The target is a bacterial phosphocarrier protein: MLEQDIVVSNRLGLHARASAKLVQLVSRFKSGVWLLNKGREVNAQSIMGVMMLAAGMGTSLTVRADGPDEVDALAAVIDLFNRKFDEGA

The starting binder is a nanobody (VHH), numbered sequentially along its chain: QLQLQESGPGLVKPSETLSLTCTVSGGSVTESGTYYGWIRQPPGKGLEWIGHIEYGEKPIYEPSLENRVTISVDTSKNQFSLKLSSVTAADTAVYYCARSGYGPNKEHRGQGTLVTVSS

All structures and binding outcomes described here are computed predictions, not measurements.

What happens when the binder's CDR3 takes the swap E107->L?

It is predicted to be strongly deleterious, and the starting design stays. The glutamate rests against target S46, whereas the leucine variant cannot be placed reliably on the target. Leucine has no charge and its side chain cannot form hydrogen bonds, which suggests that this spot needs a polar partner.

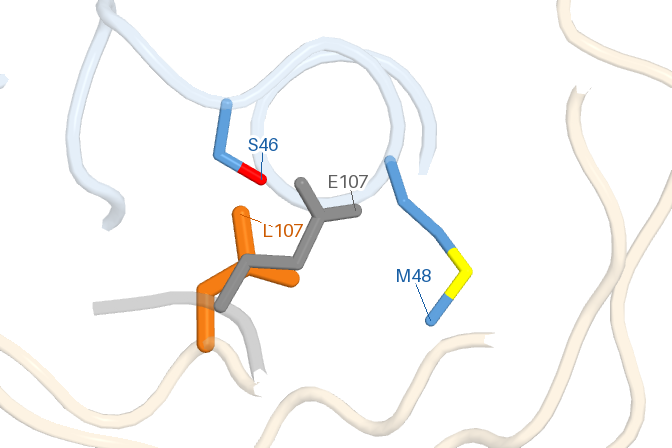
Binder swap E107->L is overlaid on the earlier pose, with the old side chain in gray, the new one in orange, and target S46 and M48 in blue. Each close-up shows one of several predicted models, with close polar atoms joined by dashes; the text follows the consensus of the predictions, so the two can differ.

How does the design fare with two CDR3 swaps, G103->H and E107->F?

It ranks lower than the start, and neither swap is kept. Binder G103 shares a backbone-to-backbone hydrogen bond with target E41, on a strand, while binder E107 meets target S46. With both replaced by rings, the binding mode becomes uncertain. Either swap could be responsible.

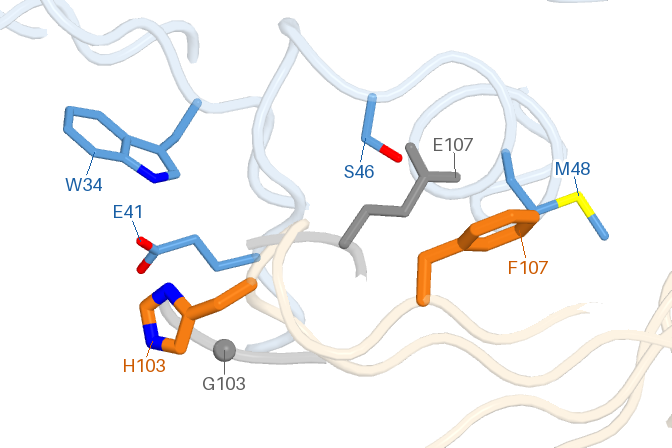
Binder swaps G103->H and E107->F appear with target W34, E41, S46 and M48.

What is the effect of Y36->L in the binder's CDR1?

The swap is predicted to be beneficial, giving a new best design so far. Tyrosine and leucine both only graze target M48, but binder S100 gains contact with target M52. The benefit may therefore be indirect, with the smaller side chain letting nearby loops settle differently.

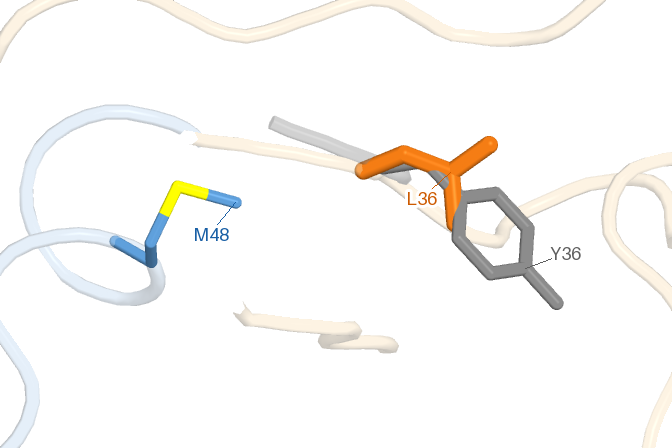
Binder swap Y36->L is shown beside target M48.

With L36 in place, what comes of shortening a CDR3 side chain through E107->D?

This trial is predicted to be neutral, so the binder retains E107. In this background, glutamate and aspartate each lie against target S46 and form a hydrogen bond with it. The carboxylate they share seems to matter more than the length of the chain carrying it.

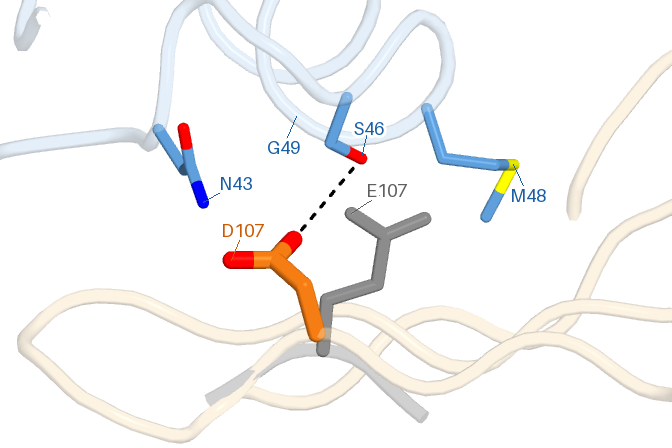
Binder swap E107->D is drawn with target N43, S46, M48 and G49.

What if two binder glycines gain side chains, through G37->K in CDR1 and G101->S in CDR3?

The variant ranks far lower than the best design so far and is dropped. Binder G37 lightly brushes target M48, and binder G101 does the same at target M52. After the swaps, no dependable complex emerges. There may be little room beside these methionines, though the trial cannot separate the two changes.

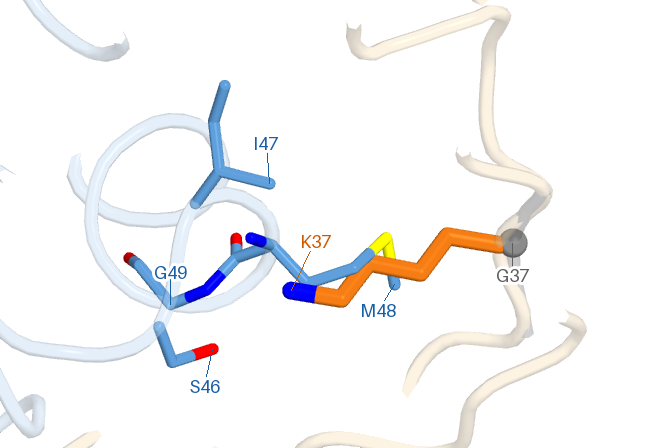
Binder swap G37->K is overlaid on the earlier pose near target S46, I47, M48 and G49.

Where does the binder rank with A98->W and S100->V in CDR3?

It ranks far lower, and both swaps are discarded. Binder A98 just reaches target M48, while binder S100 sits against target M48 and M52. The new variant has no convincing placement. Crowding is a plausible cause, since tryptophan is much larger than alanine, but the branched valine could also contribute.

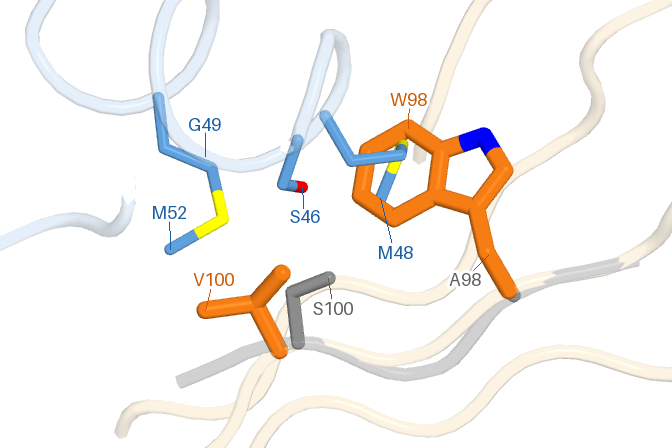
Binder swaps A98->W and S100->V are superimposed on the earlier pose with target S46, M48, G49 and M52.

How does the binder respond to E107->H in CDR3?

The swap is predicted to be very harmful, and glutamate stays. E107 donates no hydrogen from its carboxylate but forms a hydrogen bond with target S46, whereas the histidine variant yields no trustworthy interface. Histidine can also form hydrogen bonds, so polarity alone appears insufficient. Negative charge or the carboxylate's shape probably matters.

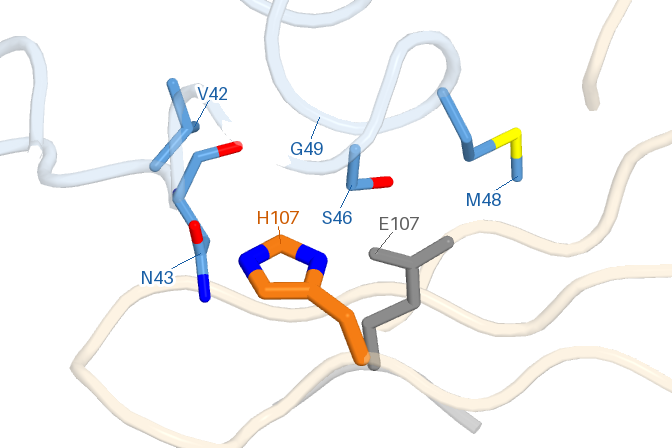
Binder swap E107->H appears among target V42, N43, S46, M48 and G49.

What does E107->L do now that the binder carries L36?

It is again predicted to be strongly deleterious and is not kept. Leucine cannot reproduce the glutamate's hydrogen bond to target S46, and the binder's position becomes unclear. The improvement from CDR1 does not appear to make the acidic group dispensable.

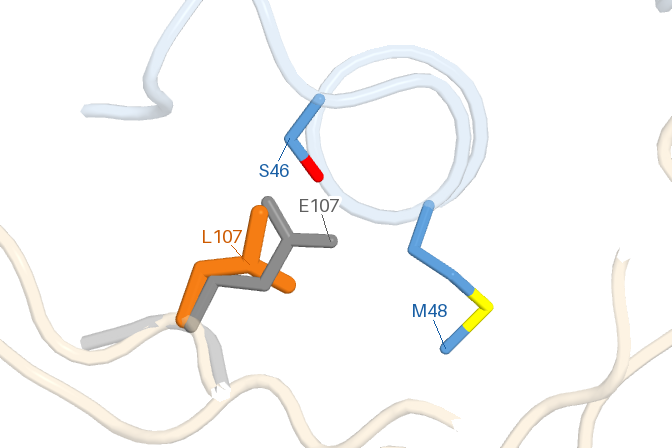
Binder swap E107->L is laid over the earlier pose beside target S46 and M48.

What follows from turning a binder amide into an acid with N105->D in CDR3?

The variant ranks higher and becomes the best design so far. N105 has no consistent contact with the target, and D105 only skims target N43. The larger change is next door, where binder P104 gains backbone hydrogen bonds to target W34 and N43 and leans on target E41. Binder S100, meanwhile, loses its contact with target M52. Aspartate may favor a loop shape that fits the target's strands more closely.

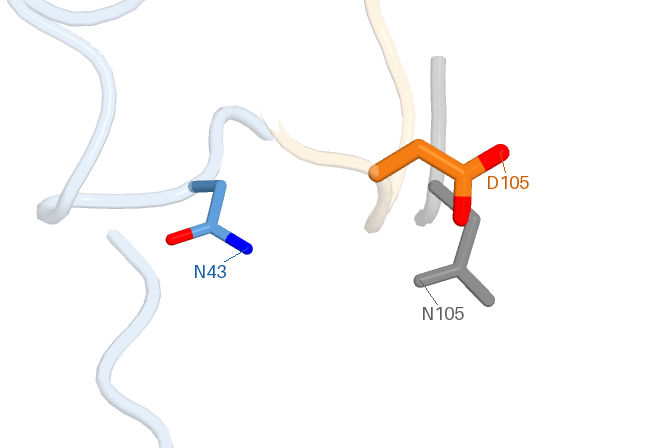
Binder swap N105->D is shown next to target N43.

On a binder with L36 and D105, how do Y35->R in CDR1 and S100->A in CDR3 fare together?

The pair is predicted to be helpful, and both swaps join the best design so far. Arginine lies against target M52 as tyrosine does, and alanine preserves serine's contact with target M48. Elsewhere, binder E107 gains a hydrogen bond to the backbone of target I47. Alanine may suit the nonpolar methionine better than serine, but neither swap can be credited alone.

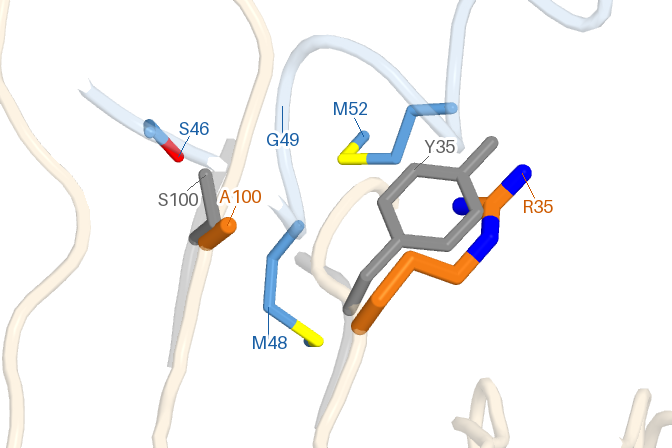
Binder swaps Y35->R and S100->A are drawn with target S46, M48, G49 and M52.

What results from combining G103->D and D105->Y in the binder's CDR3?

The combination ranks far lower and is set aside. Beforehand, binder G103 bonds to the backbone of target E41, and binder D105 lies at the edge of target N43. Afterward, the complex is too uncertain to interpret. An acid at 103 might repel target E41 or restrict the backbone, and tyrosine might undo the loop shape that D105 seems to support.

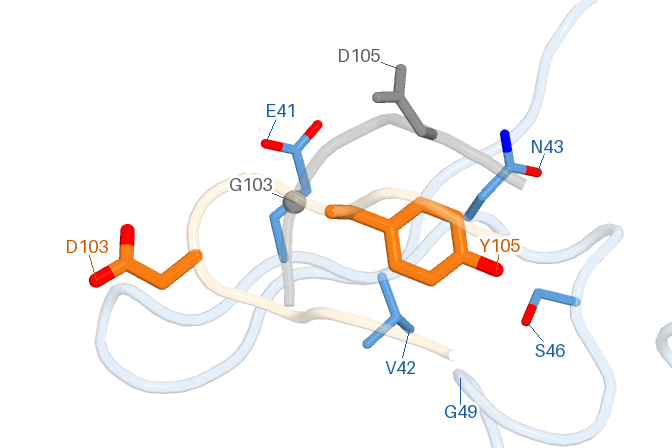
Binder swaps G103->D and D105->Y are overlaid on the earlier pose with target E41, V42, N43, S46 and G49.

What if the binder loses two side chains, through L36->G in CDR1 and A98->G in CDR3?

The trial is predicted to be very harmful, so L36 and A98 remain. Each makes only glancing contact with target M48, yet the double glycine variant finds no reliable binding position. Such faint contacts do not explain the drop. The glycines may instead loosen the nanobody's own structure.

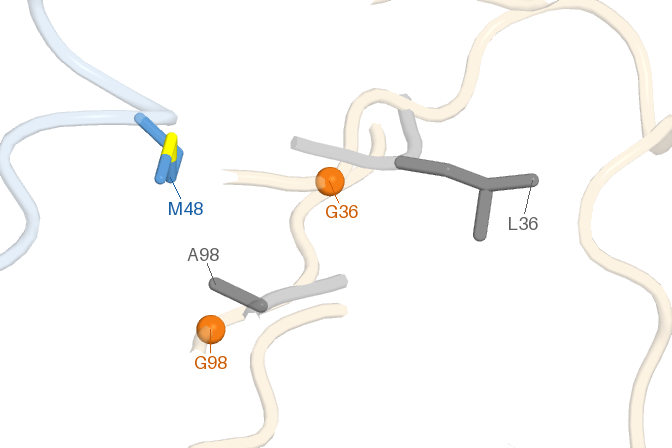
Binder swaps L36->G and A98->G appear beside target M48.

How does reversing a charge in the binder's CDR3, with E107->R, turn out?

It is predicted to be strongly deleterious, and E107 is retained. By now the glutamate touches target S46 and M48, with hydrogen bonds to target S46 and to the backbone of target I47 and M48. These residues lie at the start of a helix, where exposed backbone NH groups typically welcome a carboxylate. Arginine is a positive hydrogen bond donor, which likely explains why this variant has no credible fit.

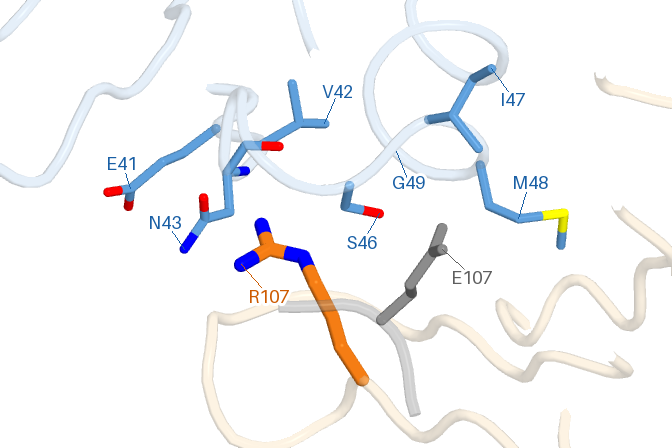
Binder swap E107->R is superimposed on the earlier pose near target residues including S46, I47 and M48.

What do the binder swaps G37->M in CDR1 and A100->W in CDR3 produce?

They produce a variant that ranks far lower and is not carried forward. Binder A100 nestles against target M48, which binder G37 also grazes, and their larger replacements leave the binding mode unresolved. Both newcomers are hydrophobic, so the likelier problem is size, as either could occupy space that the target methionine needs.

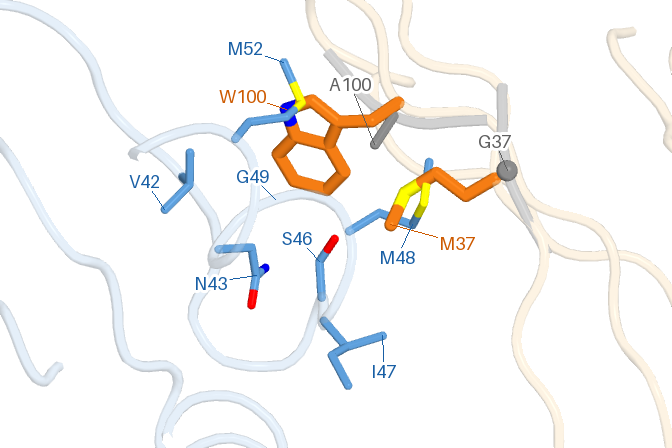
Binder swaps G37->M and A100->W are laid over the earlier pose with target residues including I47, M48 and M52.

How does the single CDR1 swap G37->I affect the binder?

It is predicted to be very harmful, and glycine stays. G37 makes only marginal contact with target M48, but with isoleucine the binder cannot be positioned with confidence. This trial isolates position 37 and agrees with the paired trials that put lysine or methionine there. Glycine's value probably lies in the room it leaves.

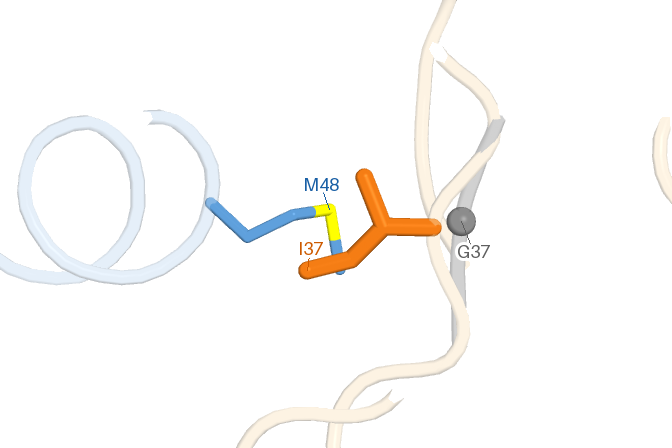
Binder swap G37->I is overlaid on the earlier pose next to target M48.

What happens when one basic residue replaces another in the binder's CDR1, as in R35->K?

The swap is predicted to be harmless but brings no clear gain, so R35 stays. Lysine rests on target M52 just as arginine does. Tyrosine also makes this contact, suggesting that it depends on a long or broad carbon surface more than on a particular end group.

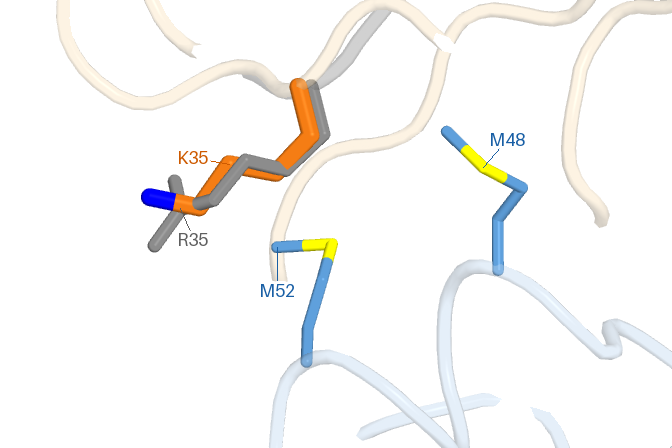
Binder swap R35->K is shown with target M48 and M52.

What is the outcome of K106->L in the binder's CDR3?

The variant ranks far lower, and lysine is kept. Binder K106 lies along target Q45 and forms a hydrogen bond with it, while the leucine variant gives no well-defined complex. Leucine is shorter and lacks the charged amino group, so this target loop seems to call for reach and polarity.

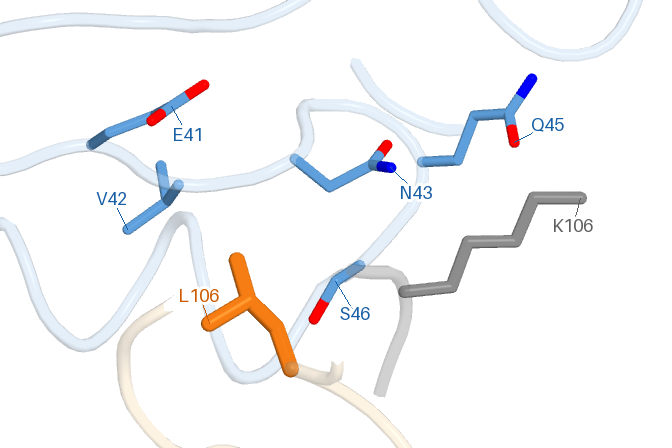
Binder swap K106->L is superimposed on the earlier pose with target E41, V42, N43, Q45 and S46.

The best design overall carries Y35->R, Y36->L, S100->A and N105->D. It ranks far higher than the start and has a confidently predicted interface.

Its sequence is: QLQLQESGPGLVKPSETLSLTCTVSGGSVTESGTRLGWIRQPPGKGLEWIGHIEYGEKPIYEPSLENRVTISVDTSKNQFSLKLSSVTAADTAVYYCARAGYGPDKEHRGQGTLVTVSS

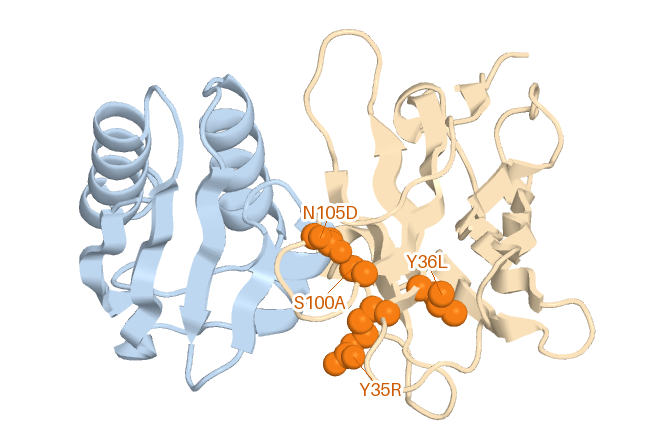
The whole final complex shows the target in pale blue and the binder in pale orange, with side chains that differ from the start as orange spheres.

For this target, the predictions favor a binder that surrounds a hydrophobic helical patch without crowding it. Binder framework residues I39, W49 and H52 together cover target A16, I47, M48 and M51 with aliphatic and ring surfaces. Binder Y102 meets target R40, V42 and M52 and bonds to the backbone of that methionine, although no trial varies these four binder positions. Arginine or lysine serves at binder position 35, against target M52. Near target M48, the favored binder residues are the small G37, A98 and A100, with leucine preferred over tyrosine at 36.

Beside that patch, the predictions favor specific polar contacts from CDR3. Binder position 107 calls for an acid facing target S46, and glutamate there also reaches the backbone of target I47 and M48. Binder K106 pairs with target Q45, while binder G103 and P104 engage the target's strands through backbone hydrogen bonds, apparently helped by D105. The clearest things to avoid in the binder are losing the acid at 107, adding bulk at 37 and putting leucine at 106. Larger residues at 98, 100, 101 or 103, tyrosine at 105, and glycines at 36 and 98 also look unfavorable, though that evidence comes only from paired swaps.